# Shaping a minibinder for a rubrerythrin domain

A lone tryptophan, set among aromatic neighbours on a helix near the C terminus, marked the site on this target, a rubrerythrin diiron-binding domain-containing protein from Bacillales. All structures and binding effects described here were computed, not measured in a laboratory.

Target sequence: MQYYLRQSSENTEIVDELTKAINGEYSAIHCYEQLANQSPNTEINNRILEIRNDEIRHYQTFSHLYASLTGNQPSPKQTEQCAADFRSGILASFKDEQETVDFYYEIARKTNNPVIREAFTQAAADEQNHAVWFLYFMNRH

Starting minibinder, 64 residues: MLSPRIFFKEYLIFVLLSKALNDDSDLSEEEKVEKVNKEFFRLGEKIDSMNDEEFIKFAKEYKQ

Predicted starting complex, target first:
Amino acid sequence: MQYYLRQSSENTEIVDELTKAINGEYSAIHCYEQLANQSPNTEINNRILEIRNDEIRHYQTFSHLYASLTGNQPSPKQTEQCAADFRSGILASFKDEQETVDFYYEIARKTNNPVIREAFTQAAADEQNHAVWFLYFMNRH
Amino acid sequence: MLSPRIFFKEYLIFVLLSKALNDDSDLSEEEKVEKVNKEFFRLGEKIDSMNDEEFIKFAKEYKQ
């Protein structure tokens, strides 16, 4: 009984974390499409779309993990309103990416599952790269 | 709300990128970002390993 309760508690925590991650990635996919369309030039547009492609890959990876653990497909929700203009969007994106880096590394450090650890470690590195790019755009635009 | 470590990490990325923009004018955009990524990862691991007292001391000394 105690063994099963601990296993259930650990699975419940990671499923909640995957749900939050999936919702965050889903929101980013939508908001970064809008942000790319608002971009002042082709070079920035292309970079933001490449960042969005990373978010799509993260979404797919986390959705697969979710389904493997739960037997169900996730039901993603957009949890953030997209910013109305480019500069406010870049600032919001920088802050969201930096918070996500810490969130993903925390998941990776806590888990005993090497597949989950690798997925969140790689995703966290991508989010760090995204945060630097968004800050770069703020400094160059 | 942002934790003190998250707030400091935002400051840290700003400082590292400003240094890359000023000090490494010959590097491409991608090379500058990669340099910042590497240094931020190194310092971030250090920060994450600190207790709160160690972090407060480190942050104060870094800003000087």

Each round changed the working design, meaning the best binder so far, and was judged against it.

## Round 1

L2->E in a binder loop, K9->F and I13->W in helix 1, and F41->M in helix 2 together came out behind in the prediction. Neither the start nor this variant could be placed reliably on the target, so contacts offered no explanation.

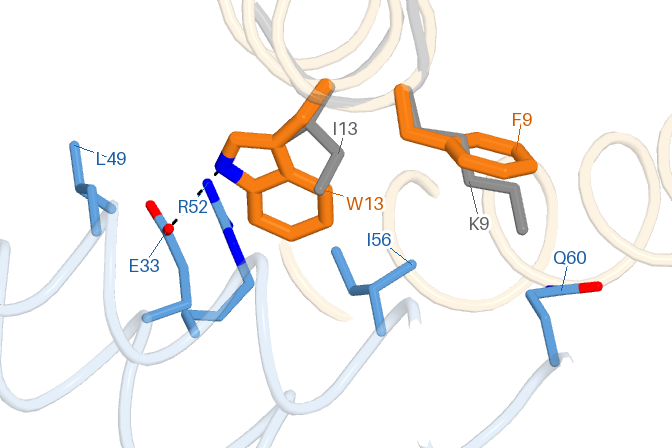
I13->W and K9->F, with the old binder laid onto the new pose: old side chains gray, new ones orange, and target E33, L49, R52, I56 and Q60 blue. Each close-up shows one of several predicted models, with close polar atoms joined by dashes; only those that persist from model to model count as bonds in the text.

## Round 2

With L17->Y in helix 1, computed binding went down. A larger aromatic side chain replaced leucine, but the binder's position stayed uncertain, and so did the cause.

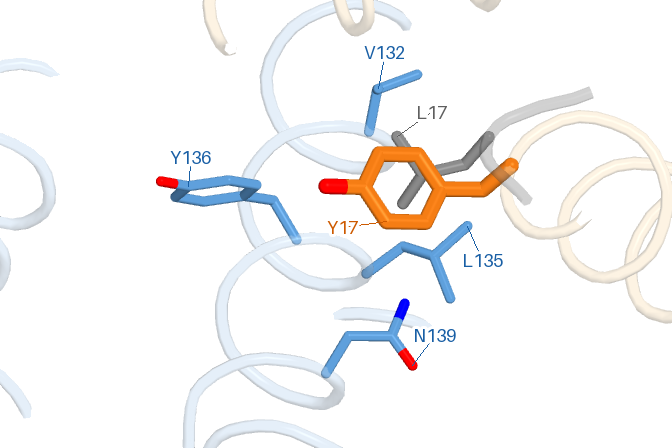
L17->Y with target V132, L135, Y136 and N139.

## Round 3

N37->I in helix 2 was expected to reduce affinity. It exchanged a hydrogen-bonding amide for a branched hydrocarbon, with no dependable contacts on either side of the comparison.

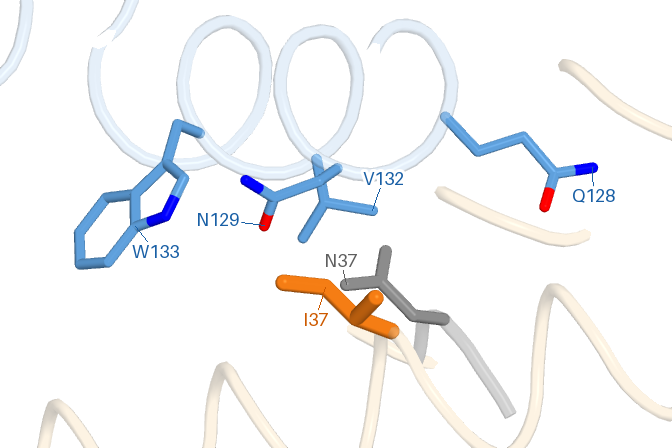
N37->I with target Q128, N129, V132 and W133.

## Round 4

After K9->E reversed a charge on helix 1, the modelled interaction got weaker. A positive charge may have suited this position, though neither model was reliable enough to show a partner.

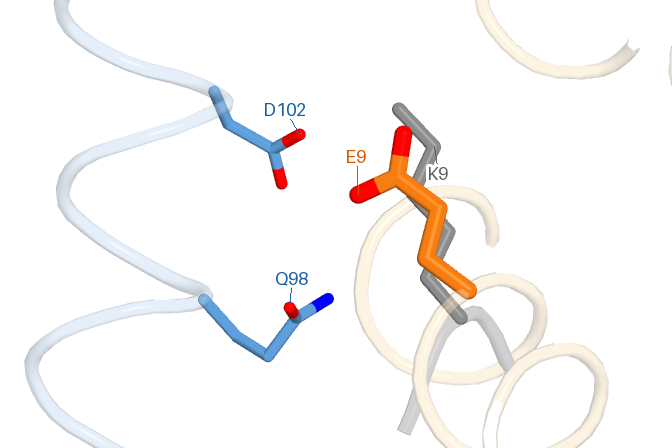
K9->E with target Q98 and D102.

## Round 5

The opposite reversal next door, E10->K, left computed binding about the same. The placement remained unresolved, and the start was still the working design.

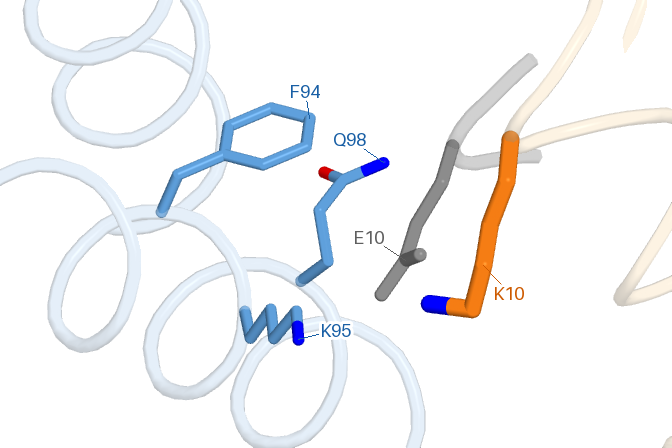
E10->K with target F94, K95 and Q98.

## Round 6

I6->L in helix 1 came out ahead in the prediction and was carried forward. The binder now took a well-defined position, with its L6 against target Q98 and E99. Leucine branches one carbon farther from the backbone than isoleucine and generally suits helices better, so a better fit or a steadier helix may have helped.

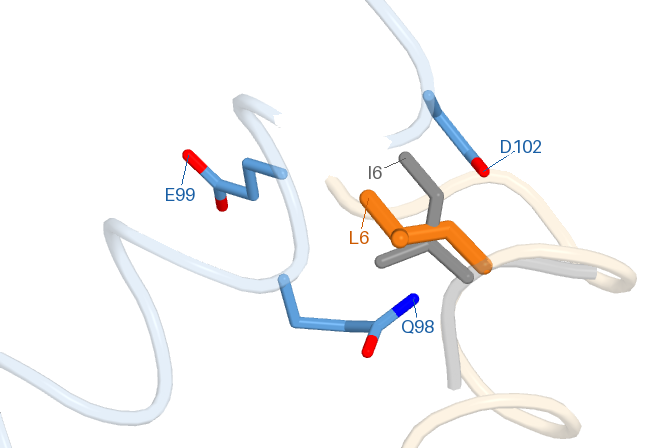
I6->L with target Q98, E99 and D102.

## Round 7

L6->M weakened the modelled interaction. Leucine had rested on target Q98 and E99, whereas methionine left the docking uncertain. Methionine also suits helices, which suggested that leucine's compact shape mattered.

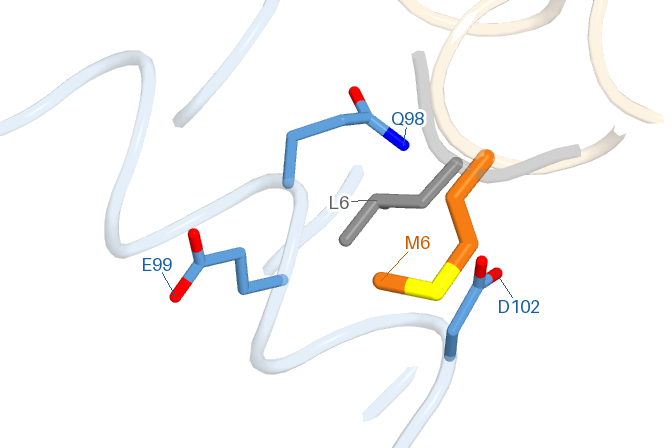
L6->M with target Q98, E99 and D102.

## Round 8

Computed binding went down with F41->I in helix 2. Phenylalanine had leaned on target Y105, and the variant had no clear placement. The shorter isoleucine probably could not replace the ring's reach and broad face.

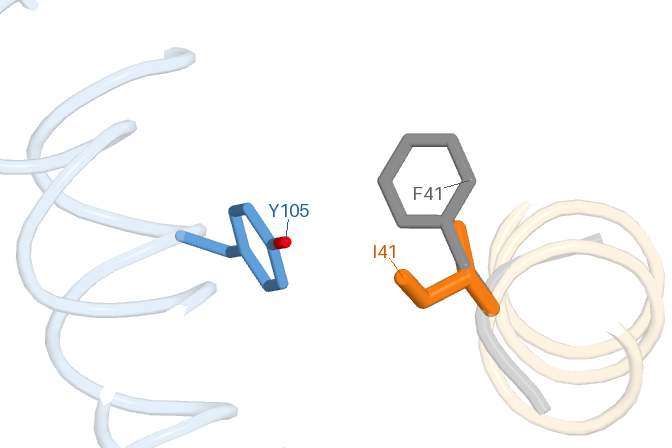
F41->I with target Y105.

## Round 9

K9->G came out far behind in the prediction. Lysine had formed a salt bridge with target D102, and the glycine variant could not be placed reliably. Losing that charge pair would also fit round 4, and glycine may have loosened helix 1 as well.

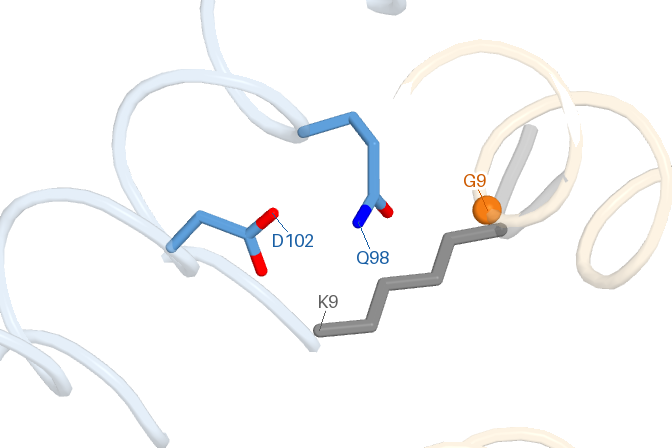
K9->G, overlaid on the earlier pose, with target Q98 and D102.

## Round 10

L17->Q was expected to reduce affinity greatly. Leucine had nestled against target L135 and Y136, while polar glutamine gave no trustworthy interface. Together with the earlier tyrosine, this suggested that the patch preferred a medium-sized hydrocarbon.

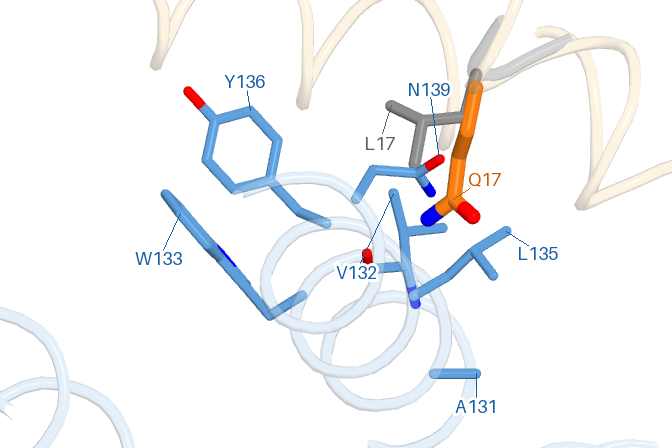
L17->Q, overlaid on the earlier pose, with target V132, L135, Y136 and N139.

## Round 11

With N37->Y, the modelled interaction got much weaker. Asparagine had touched and hydrogen-bonded to target N129; tyrosine left the arrangement in doubt. Isoleucine had also lost here, so a small polar side chain seemed to fit better.

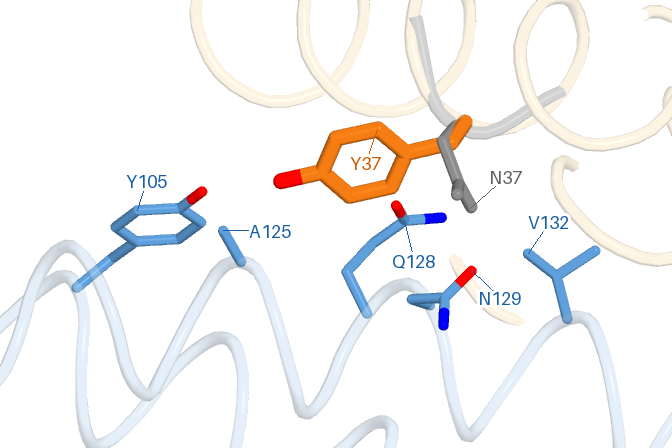
N37->Y, overlaid on the earlier pose, with target A125, Q128, N129 and V132.

## Round 12

E10->I in helix 1 lowered computed binding. Glutamate had lain against target F94 and Q98, and isoleucine's contacts were unresolved. A long, flexible side chain with a polar tip may have suited this spot, consistent with lysine's earlier neutral result.

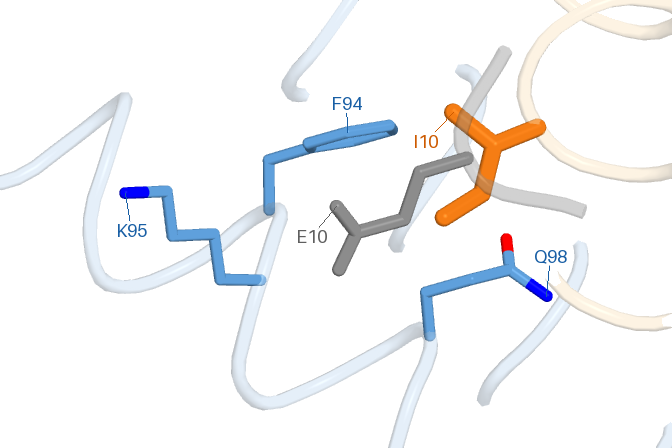
E10->I with target F94, K95 and Q98.

## Round 13

L2->E, L6->I, V33->A and F40->Y together came out far behind in the prediction. Binder L2 had only grazed target E99, while binder L6 had met target Q98 and E99. On helix 2, V33 had covered target V132 and W133, and binder F40 had touched target Q128. The variant lacked a dependable placement. Undoing round 6 and shrinking the valine were plausible causes, but neither was isolated.

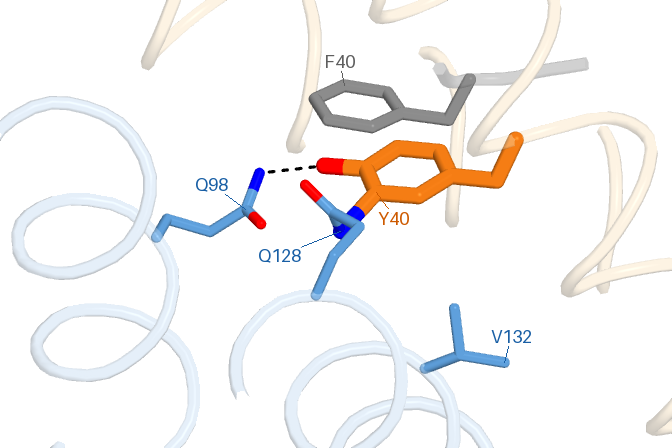
F40->Y with target Q98, Q128 and V132.

## Round 14

After L6->K, L17->F, E30->Y and D48->Q, computed binding went down sharply. Both leucines had supplied packing, and two helix 2 acids had made salt bridges: E30 with target R47, and D48 with target R109. Binder E30 had also touched the target's tryptophan, W133. No reliable interface remained, and the loss could not be assigned to one change.

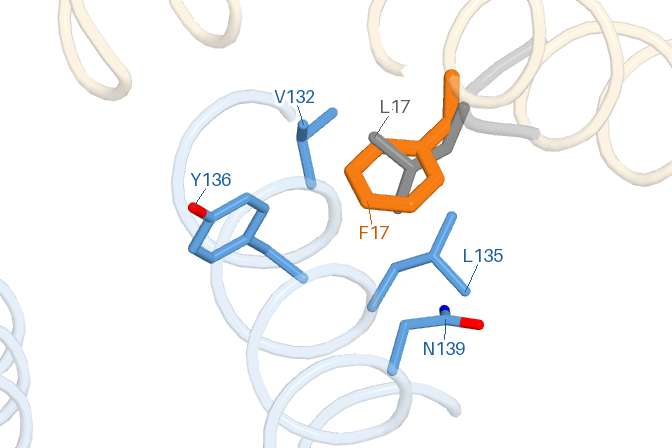
L17->F with target V132, L135, Y136 and N139.

## Round 15

V33->E made the modelled interaction far weaker. Valine had sat on target V132 and W133, and the variant's position was uncertain. Burying a carboxylate against those nonpolar side chains would probably have stripped away its water with little in return.

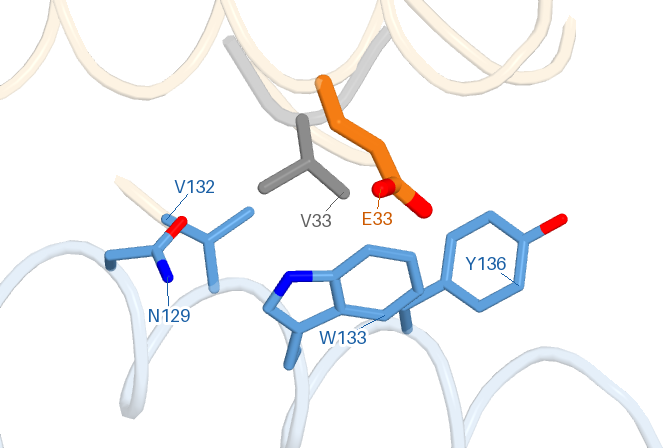
V33->E, overlaid on the earlier pose, with target N129, V132, W133 and Y136.

## Round 16

I13->T in helix 1 was expected to enhance affinity greatly, and it joined L6 in the working design. Isoleucine had contacted target F94, Q98 and L135. Threonine lay against target F94 and V132 and hydrogen-bonded to target Q98 and Q128.

Other contacts shifted too. Binder L17 reached target V132, binder F40 reached target Q98, binder F41 moved from target Y105 to V101, and binder E29 left target W133. Threonine carries both a methyl and a hydroxyl, which may have suited this mixed surface in this particular design.

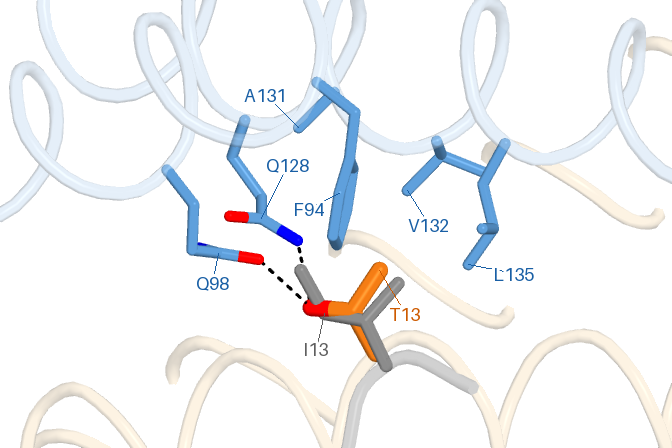
I13->T with target F94, Q98, Q128, V132 and L135.

## Round 17

Four helix 2 changes, E29->D, N37->S, F40->A and E45->K, raised computed binding, and all were kept. Binder E29 had sat near the like charge of target E43. The shorter aspartate avoided it, kept the hydrogen bond and packing with target Y136, and added a salt bridge to target R140.

Serine preserved the hydrogen bond to target N129. Alanine still touched target Q128 but no longer Q98, and lysine stayed against target Y105 without glutamate's hydrogen bond. Binder V33 gained target Y136 and binder F41 gained target A124, while binder T13 lost its hydrogen bond to target Q128 and binder D48 its salt bridge to target R109. Better charge pairing may have contributed, but no change was tested alone.

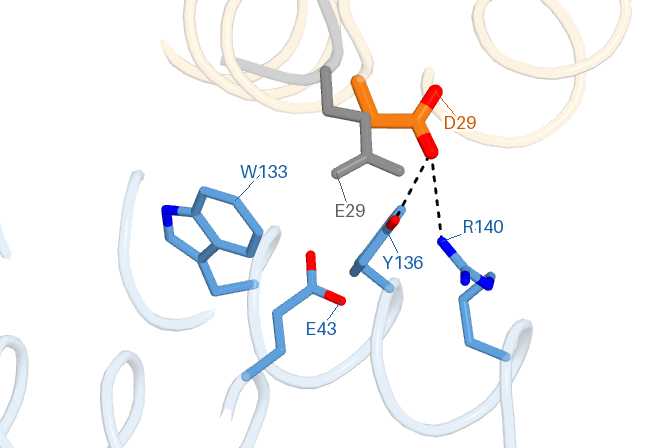
E29->D with target E43, W133, Y136 and R140.

## Round 18

The reversion T13->I came out about level in the prediction, so threonine stayed. Isoleucine gave up the hydrogen bond to target Q98 but lay against target F94, Q98 and V132 as well as L135. Binder L21 lost touch with target N139. Threonine's earlier advantage apparently depended on its surroundings: with its bond to target Q128 already gone, broader packing may have been an even trade.

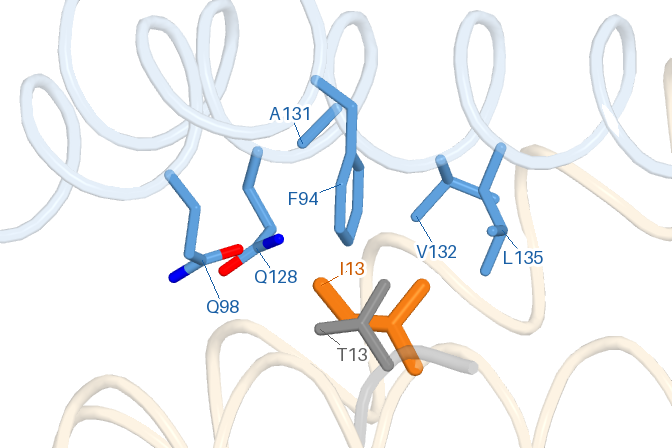
T13->I with target F94, Q98, Q128, V132 and L135.

## Round 19

K9->Q, D29->E, A40->Q and D48->V together were expected to reduce affinity. Binder Q9 hydrogen-bonded to target D102 in place of a salt bridge, and binder E29 kept target Y136 but lacked the bridge to R140. Binder Q40 still touched target Q128, while binder V48 removed a repulsion with target D102 and rested on D102 and Y105.

Binder L17 also lost target V132, and the hydrogen bond from binder S37 moved to the backbone of target N129. The lost salt bridges may have outweighed the new packing, though the effects could not be separated.

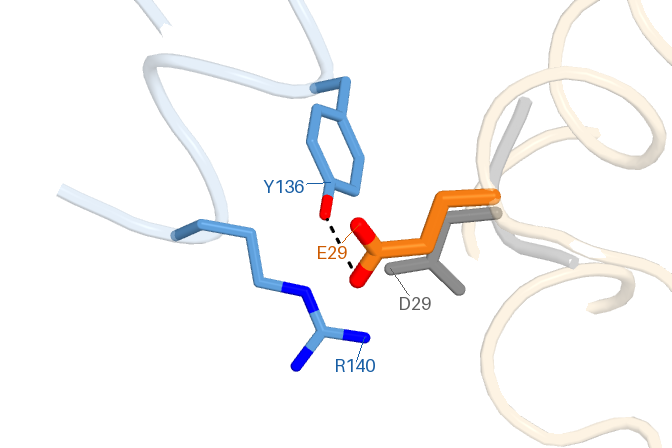
D29->E with target Y136 and R140.

## What the predictions favored

The best design was that of round 17, carrying I6->L, I13->T, E29->D, N37->S, F40->A and E45->K. It came out far ahead of the start in the prediction, with a confidently modelled interface.

Final sequence: MLSPRLFFKEYLTFVLLSKALNDDSDLSDEEKVEKVSKEAFRLGKKIDSMNDEEFIKFAKEYKQ

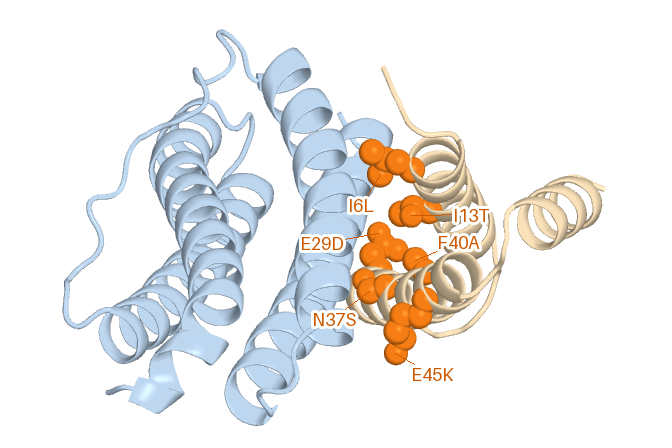
The final complex, with the target pale blue, the binder pale orange and side chains that differ from the start as orange spheres.

The predictions favored well-sized nonpolar side chains: binder L17 and V33 on the target patch of V132, W133, L135 and Y136, binder L6 against target Q98 and E99, and the ring of binder F41 over target V101, A124, A125 and Q128.

Around these, they favored a small hydrogen-bonding residue at binder position 37, facing target N129, and complementary charges, with binder K9, E10, D29 and E30 pairing with target D102, K95, R140 and R47, respectively. Single changes supported the K9 pair most clearly. At binder position 13, threonine and isoleucine did about equally well once helix 2 had changed.

On the binder, the predictions argued against isoleucine or methionine at 6, losing the positive charge at 9, isoleucine at 10 or 41, polar or aromatic side chains at 17, a negative charge at 33, and bulky or nonpolar side chains at 37.